# Designing a minibinder for a bacterial DUF3224 protein

The target is a bacterial DUF3224 domain-containing protein.

Target sequence: MAEILFATESKGKGAPVEGREGVFHVGCSGTGSQGESVTFESKVVMTDDGFKEDGTITYAGRRSLKFTTVRSGHMAPRAVSGLNHGAALWTITQGDGEFSGATRLITSNFTFSDQGDVVDNQYVRIYTP

Starting binder sequence: MKVLLADYDVEMRHVYKDSLGEVHASLALVNKKTGKLILVTGPKEEVDKFTPNSIVEVVIDED

The predicted pose of the binder on its target:
Amino acid sequence: MAEILFATESKGKGAPVEGREGVFHVGCSGTGSQGESVTFESKVVMTDDGFKEDGTITYAGRRSLKFTTVRSGHMAPRAVSGLNHGAALWTITQGDGEFSGATRLITSNFTFSDQGDVVDNQYVRIYTP
Amino acid sequence: MKVLLADYDVEMRHVYKDSLGEVHASLALVNKKTGKLILVTGPKEEVDKFTPNSIVEVVIDED
Repeated sequence: MAEILFATESKGKGAPVEGREGVFHVGCSGTGSQGESVTFESKVVMTDDGFKEDGTITYAGRRSLKFTTVRSGHMAPRAVSGLNHGAALWTITQGDGEFSGATRLITSNFTFSDQGDVVDNQYVRIYTP
Repeated sequence: MKVLLADYDVEMRHVYKDSLGEVHASLALVNKKTGKLILVTGPKEEVDKFTPNSIVEVVIDED
């Protein structure tokens, strides 16, 4: 069993899904702390107490992790107009390749602008068999 | 009604500096007896008071 710890930063867009009130698609790309390429796609559903997010993170030369949100994610406006900060805790629902059987958590800290710009910082702590 | 919950471990502390230089921080807390998870966010100064792998007492005020 191995513990794997790393961080990623990705940037991209969140946009409403046409015809689905309160549903957004988020697509981002970036790099990890070891220089590896990362892409991230998710669906965000707004709820009464925050949001729920499900998605897939793909690591070039590695494999992917699928996740879901623990309870709800949260957002709040920042002092700077037009910018929001948010955070979520994700649990791993599936890993593949070297991430097969991965468990545990990812934390996400992100900013989200009124124009749909996303900067998402993710910190990963996973265990593989 | 006030409910006192204890025995949460600090599993992760995540610190992020945004493009305006503001630092944001979050804690992932786990109740090792039940497996329940809580995310707490706040200013870095407050989050830094909690050391990973330490134990914190969680209190839920009545509502």

Every structure and outcome here is a computed prediction, with no affinity measurements behind it.

1. What does Met12→Glu do to the starting design, our first parent? Met12, on the binder's second strand, lies against the target's Leu105, Thr107, Tyr123, Val124 and Arg125. Prediction: The modelled interface deteriorates, and the variant cannot be placed reliably on the target. Methionine is flexible and oily, a good match for this largely nonpolar patch. Burying a charge there probably costs more than the nearby arginine can repay.

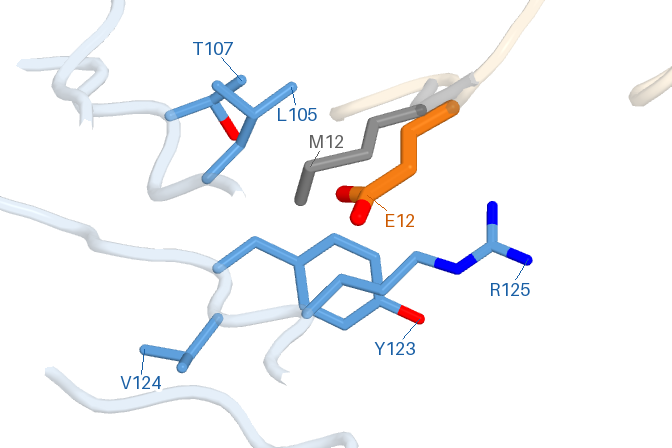
Met12→Glu laid onto the parent's pose, with the old side chain in gray, the new one in orange, and target Leu105, Thr107, Tyr123, Val124 and Arg125 in blue. These views use one predicted model apiece and draw its polar contacts as dashes; the text follows the consensus of the predictions, so the two can differ.

2. How does a shorter acid fare in Glu22→Asp? Glu22 sits on the binder's third strand and rests against target Arg78. Prediction: The modelled interface holds steady, and the parent stays. Asp22 forms a salt bridge with Arg78, but such pairs compete with water at a protein surface, which may be why it brings no clear gain.

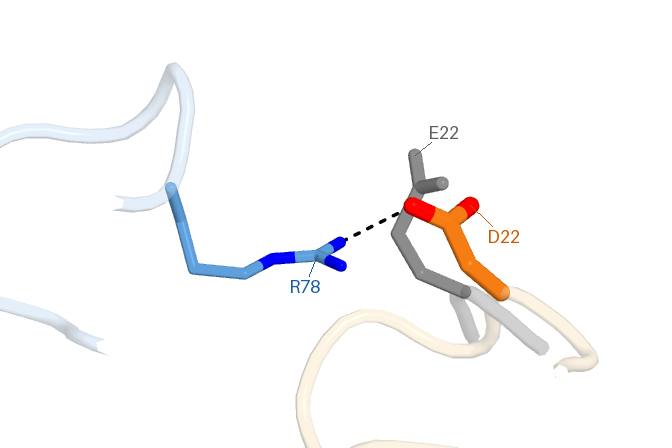
Binder mutation Glu22→Asp beside target Arg78.

3. What happens with Leu37→Tyr, on the binder's fourth strand? The leucine touches target Val70 and Leu105 and makes a backbone hydrogen bond to target Arg71. Prediction: The modelled interface worsens, with no dependable binding arrangement. A longer, rigid ring with a polar tip may be awkward to accommodate in this particular parent.

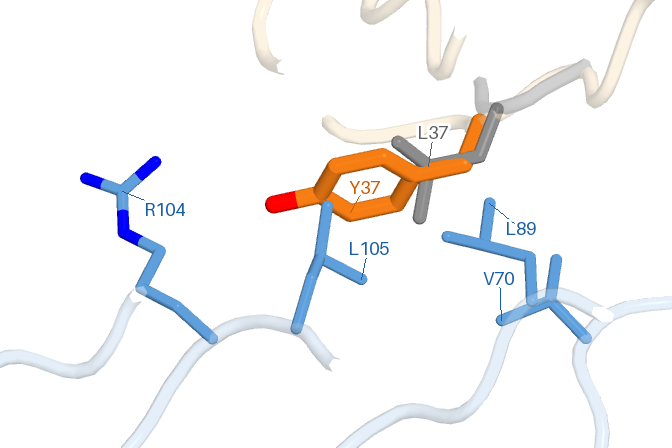
Binder mutation Leu37→Tyr with target Val70, Leu89, Arg104 and Leu105.

4. What comes of trading charge for hydrocarbon with Glu11→Leu? On the binder's second strand, Glu11 makes a salt bridge to the target's Arg104, contacts its Leu105 and forms a backbone hydrogen bond to its Arg125. Prediction: This variant has a poorer modelled interface and an uncertain position on the target. Leucine could in principle keep the backbone bond, so the likelier problem is removing an acid from between positively charged arginines.

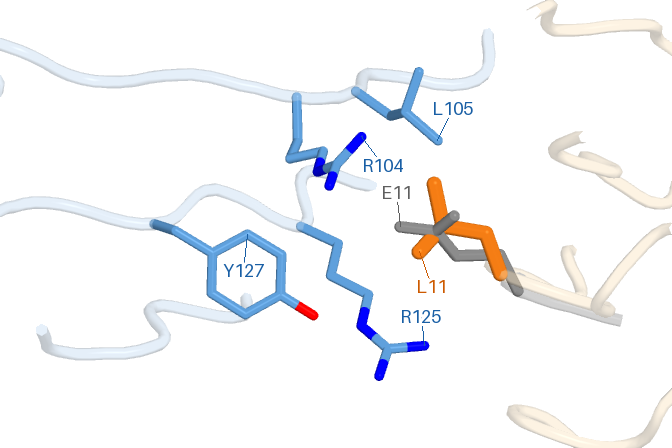
Binder mutation Glu11→Leu with target Arg104, Leu105, Arg125 and Tyr127.

5. How does Ala28→Ile change things? The alanine's methyl group, on the binder's third strand, meets target Leu89. Prediction: The modelled interface deteriorates, and no trustworthy pose emerges. Isoleucine suits a leucine neighbour chemically, so the trouble may be the room it needs.

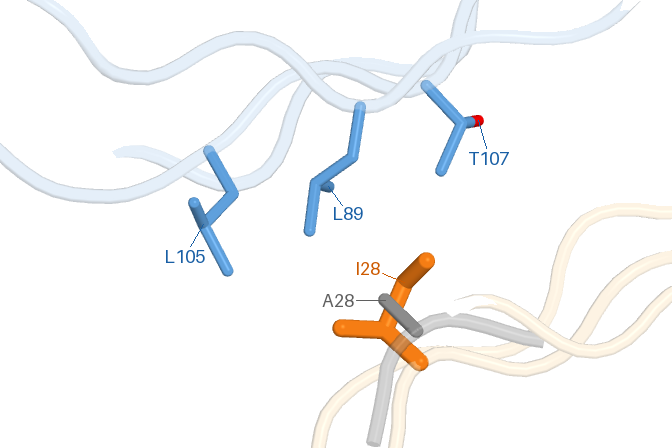
Binder mutation Ala28→Ile with target Leu89, Leu105 and Thr107.

6. What is the effect of Glu22→Ala? The parent still has glutamate here, lying against target Arg78. Prediction: The modelled interface declines, leaving the binder's placement unresolved. Since aspartate is tolerated, a lone methyl group may be too small or too nonpolar for this spot, though that does not establish a need for charge.

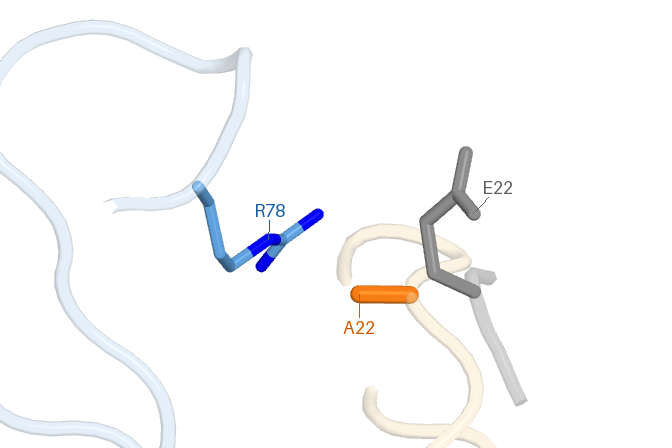
Binder mutation Glu22→Ala beside target Arg78.

7. And Ala28→Met? This mutation puts a long, unbranched side chain where the binder's alanine touches target Leu89. Prediction: The modelled interface deteriorates, without a convincing docked structure. Flexible methionine and branched isoleucine both fall short of alanine, which suggests that space is limited whatever the shape.

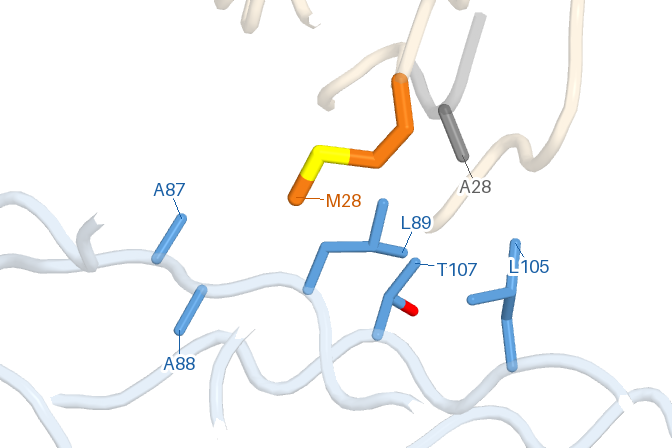
Binder mutation Ala28→Met with target Ala87, Ala88, Leu89, Leu105 and Thr107.

8. What does Ile38→Leu/Leu39→Glu do on the binder's fourth strand? Ile38 only grazes target Leu89, while Leu39 nestles against target Ala87, Ala88 and Leu89. Prediction: Together the mutations worsen the modelled interface, and the new contacts cannot be read reliably. A carboxylate facing that nonpolar stretch is the natural suspect, but this variant does not separate the two changes.

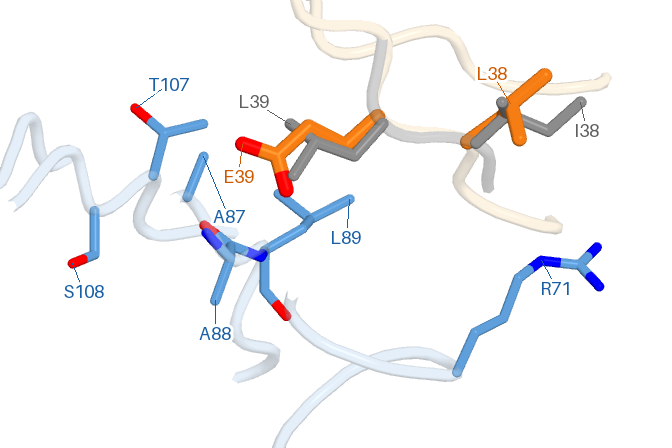
Ile38→Leu/Leu39→Glu laid onto the parent's pose, with target residues including Ala87, Ala88, Leu89 and Thr107.

9. What follows from removing a hydroxyl with Tyr16→Phe? Tyr16, on the binder's second strand, lies against target Asn109 and Asn121. Prediction: The modelled interface improves, and this variant becomes the parent. Phe16 keeps the same partners, suggesting that the ring does not need a hydroxyl to sit against these amides. Elsewhere, binder Ser19 meets target Thr111, and binder Asp61 gains a backbone hydrogen bond to target Arg71. Binder Lys36 is no longer close to that like-charged arginine, and binder Ala28 leaves target Leu89. The gain may come partly from this wider adjustment.

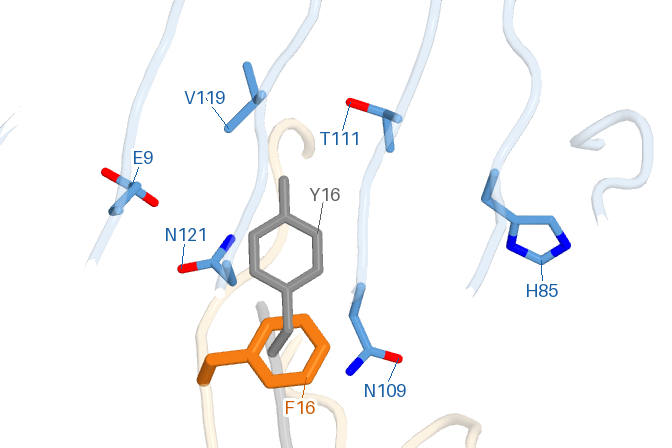
Binder mutation Tyr16→Phe with target residues including Asn109, Thr111, Val119 and Asn121.

10. How does Leu37→Tyr behave in the Phe16 parent? Binder Leu37 now touches target Val70, Leu89 and Leu105. Prediction: The modelled interface is about as good as before, so leucine stays. Tyr37 contacts Leu89 and Leu105 and makes a backbone hydrogen bond to target Arg71, but does not keep the Val70 contact. The same mutation hurts the starting design, so tolerance for the ring seems to depend on how the rest of the binder sits.

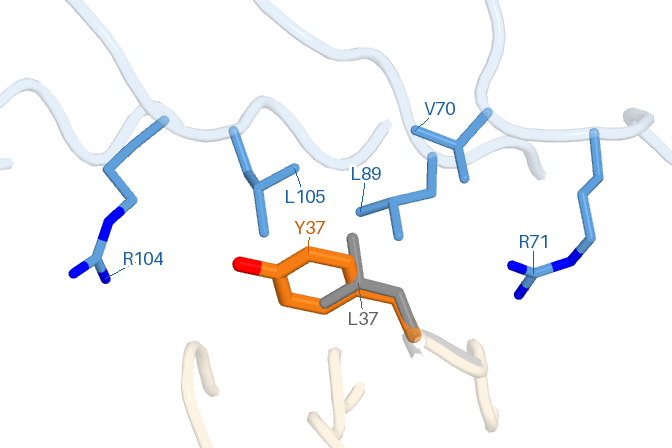
Binder mutation Leu37→Tyr with target Val70, Arg71, Leu89, Arg104 and Leu105.

11. What about two serines, Met12→Ser/Asp61→Ser? Binder Met12 covers target Leu105, Thr107, Tyr123, Val124 and Arg125, while Asp61, on the binder's sixth strand, has a backbone hydrogen bond to target Arg71. Prediction: The modelled interface deteriorates sharply, and no reliable complex emerges. Serine is too short and polar to cover the patch as methionine does. That is a plausible cause, although the change at position 61 may contribute.

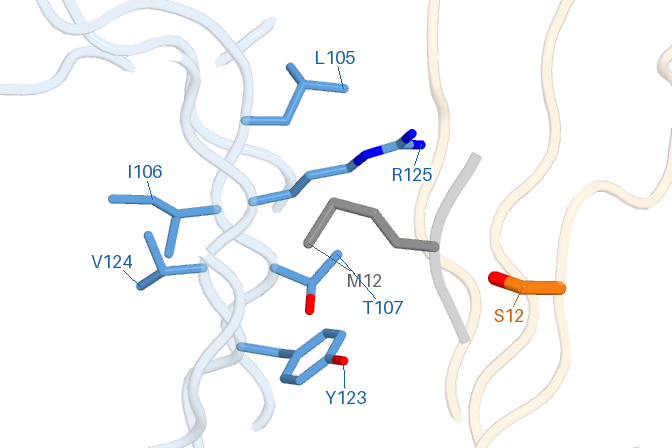
Met12→Ser laid onto the parent's pose, with target Leu105, Ile106, Thr107, Tyr123, Val124 and Arg125.

12. What does trimming the fourth strand with Ile38→Ala do? Binder Ile38 has only glancing contact with target Leu89. Prediction: The result is an improved modelled interface, and Ala38 joins Phe16 in the parent. Alanine likewise only brushes Leu89, so the contacts do not explain the gain.

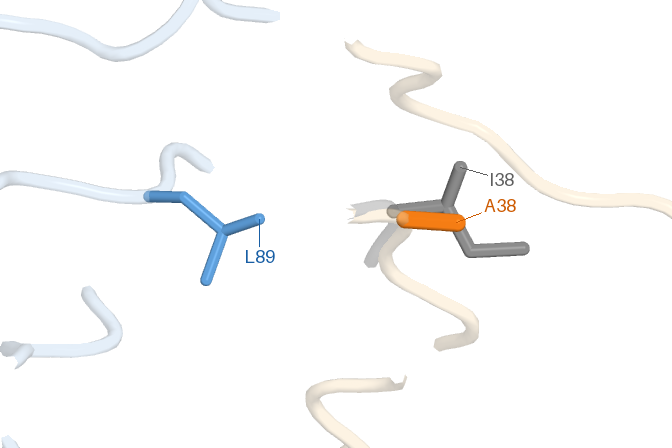
Binder mutation Ile38→Ala beside target Leu89.

13. How does this parent respond to Met12→Glu? Its methionine rests on target Leu105, Ile106, Tyr123, Val124 and Arg125. Prediction: The modelled interface becomes far worse, with no credible placement of the binder. The mutation has now hurt in two backgrounds, supporting the idea that this patch favors hydrophobic cover over a charge that must shed its water.

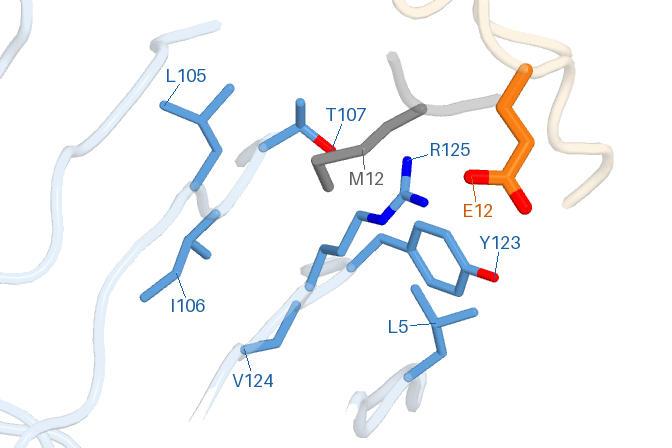
Met12→Glu laid onto the parent's pose, with target residues including Leu105, Ile106, Tyr123, Val124 and Arg125.

14. What happens when Glu22→Tyr swaps an acid for a ring? In the current parent, Glu22 forms a salt bridge with target Arg78. Prediction: There is little change in the quality of the modelled interface, and Glu22 is kept. Tyr22 only skims Arg78, so the salt bridge appears dispensable here. The contacts leave it unclear why tyrosine is tolerated when alanine, in the starting design, is not.

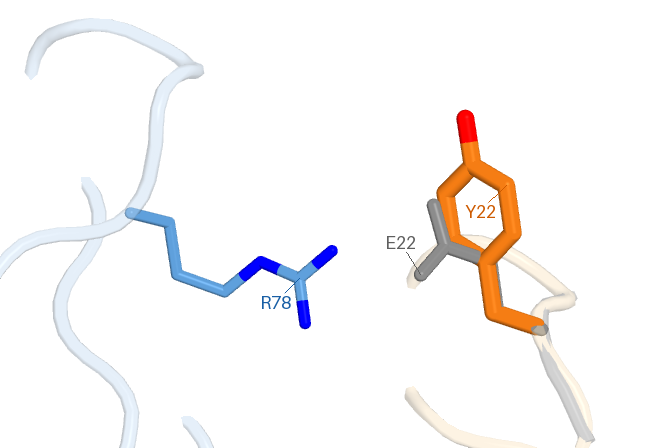
Binder mutation Glu22→Tyr beside target Arg78.

15. How does one ring compare with another in His14→Tyr? His14, on the binder's second strand, lies along target Asn121, Gln122 and Tyr123. Prediction: The modelled interface deteriorates. Tyr14 keeps those neighbours and also reaches target Ala7, but binder Asp63 loses its salt bridge to target Arg71. The larger ring may nudge the binder enough that a new local contact costs an interaction elsewhere.

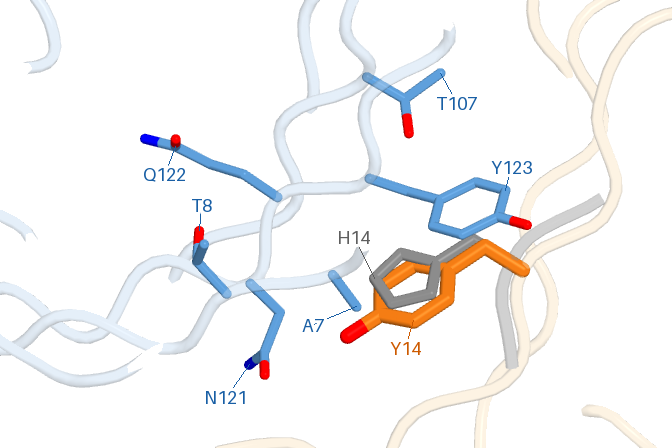
Binder mutation His14→Tyr with target residues including Ala7, Asn121, Gln122 and Tyr123.

16. Where does Ala38→Val lead? Binder Ala38 scarcely reaches target Leu89, and valine adds two methyl groups. Prediction: The modelled interface deteriorates greatly. Val38 grazes target Arg71, binder Leu37 gains a backbone hydrogen bond to that arginine, and binder Thr41 meets target Ala87. Meanwhile binder Val59, Ile60 and Glu62 lose their respective contacts with target His74, Ala88 and Val70. Disturbing the binder's C-terminal end may account for the drop. Size alone cannot, since earlier parents carry the larger isoleucine here.

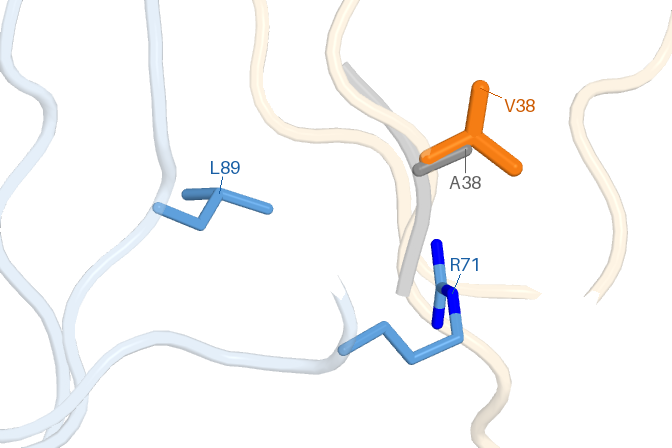
Binder mutation Ala38→Val with target Arg71 and Leu89.

17. What is the net effect of Phe16→Asn/Ala38→Ile? Binder Phe16 lies against target Asn109 and Asn121, and binder Ala38 is at the edge of contact with target Leu89. Prediction: The modelled interface comes out roughly level, and the parent is retained. The binder shifts, with Asn16 hydrogen bonding to Asn109 and touching Asn121, while Ile38 only brushes Leu89. Binder His14 gains contact and a hydrogen bond with target Thr107, plus a backbone hydrogen bond to Asn109. In exchange, binder Met12 leaves target Ile106, binder Asp18 loses its salt bridge to target Arg78, and binder Ser19 loses its hydrogen bond to target Thr111. These changes may cancel, and neither mutation can be judged alone.

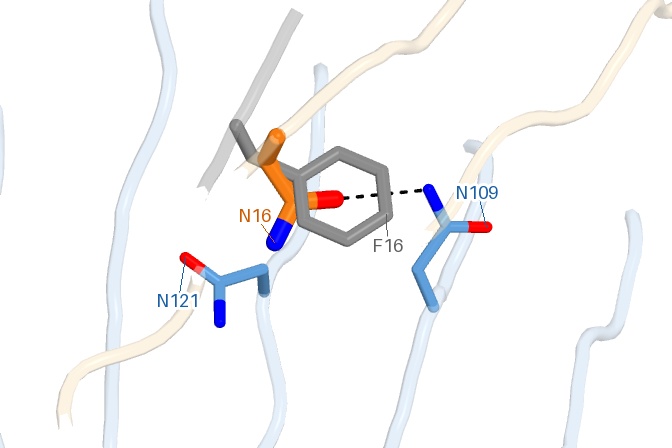
Binder mutation Phe16→Asn with target Asn109 and Asn121.

18. What does Ile60→Thr/Asp61→Tyr do on the binder's sixth strand? Ile60 contacts target Ala88, while Asp61 now only skirts target Arg71. Prediction: The modelled interface improves, and both mutations pass into the parent. Thr60 hydrogen bonds to the backbone of target Ser72, and Tyr61 both lies against Arg71 and hydrogen bonds to it. Binder Leu39, Thr41 and Val59 gain contacts with target Thr107, Asn109 and Ala87 respectively, while binder Leu37 leaves target Val70. A small polar residue and a ring that can lie along an arginine plausibly suit this target loop, but the credit belongs to the pair.

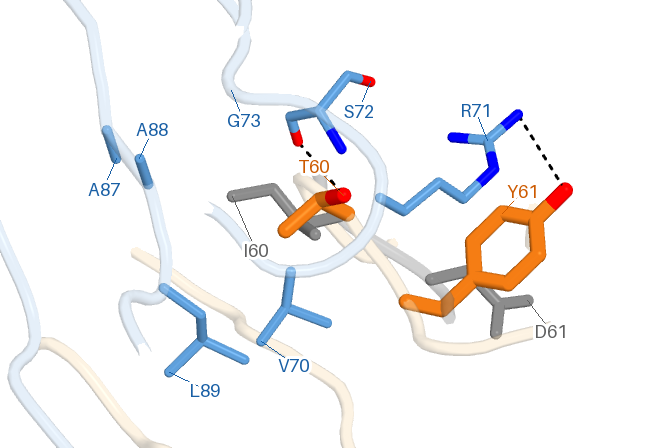
Binder mutations Ile60→Thr/Asp61→Tyr with target residues including Val70, Arg71, Ser72 and Ala88.

19. How does Phe16→Arg fare? The binder's phenyl ring still rests against target Asn109 and Asn121. Prediction: A large deterioration in the modelled interface follows, and the binding arrangement becomes uncertain. Asparagine is tolerated here alongside Ile38, so polarity alone is an unlikely cause. Arginine's length or positive charge more probably conflicts with the site.

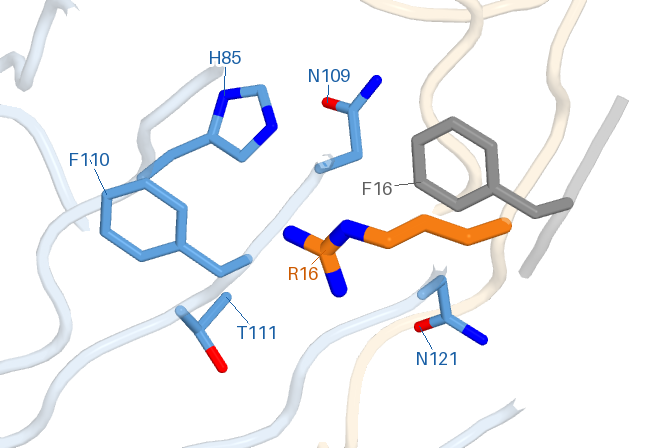
Binder mutation Phe16→Arg with target His85, Asn109, Phe110, Thr111 and Asn121.

The best design overall is variant 18, which carries Tyr16→Phe/Ile38→Ala/Ile60→Thr/Asp61→Tyr. Its modelled interface is far better than that of the starting design and is predicted with confidence.

Final binder sequence: MKVLLADYDVEMRHVFKDSLGEVHASLALVNKKTGKLALVTGPKEEVDKFTPNSIVEVVTYED

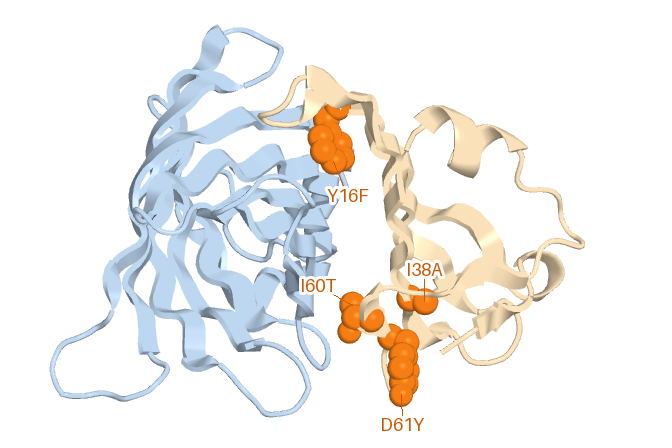
The whole final complex, with the target in pale blue, the binder in pale orange and the side chains that differ from the start as orange spheres.

What does this target want from a binder? Along the binder's second strand, the predictions favor an acid at position 11 for target Arg104 and Arg125, and hydrophobic methionine at 12 for the patch around target Leu105 and Tyr123. They prefer histidine to tyrosine at 14, and phenylalanine to tyrosine at 16, against target Asn109 and Asn121.

On the binder's fourth strand, the favored design uses leucines at 37 and 39 to cover the nonpolar surface around target Leu89, with alanine between them. On the sixth, the pair Thr60 and Tyr61 engages target Ser72 and Arg71, and binder Asp63 adds a salt bridge to that arginine. Binder Asp18 and Glu22 pair with target Arg78, although position 22 also accepts aspartate or tyrosine in the parents tested.

The predictions argue against glutamate at binder position 12, arginine at 16 and valine at 38 most strongly, and also against leucine at 11, alanine at 22 and extra bulk at 28. Serine at 12 and glutamate at 39 look unfavorable too, though each appears only alongside another mutation.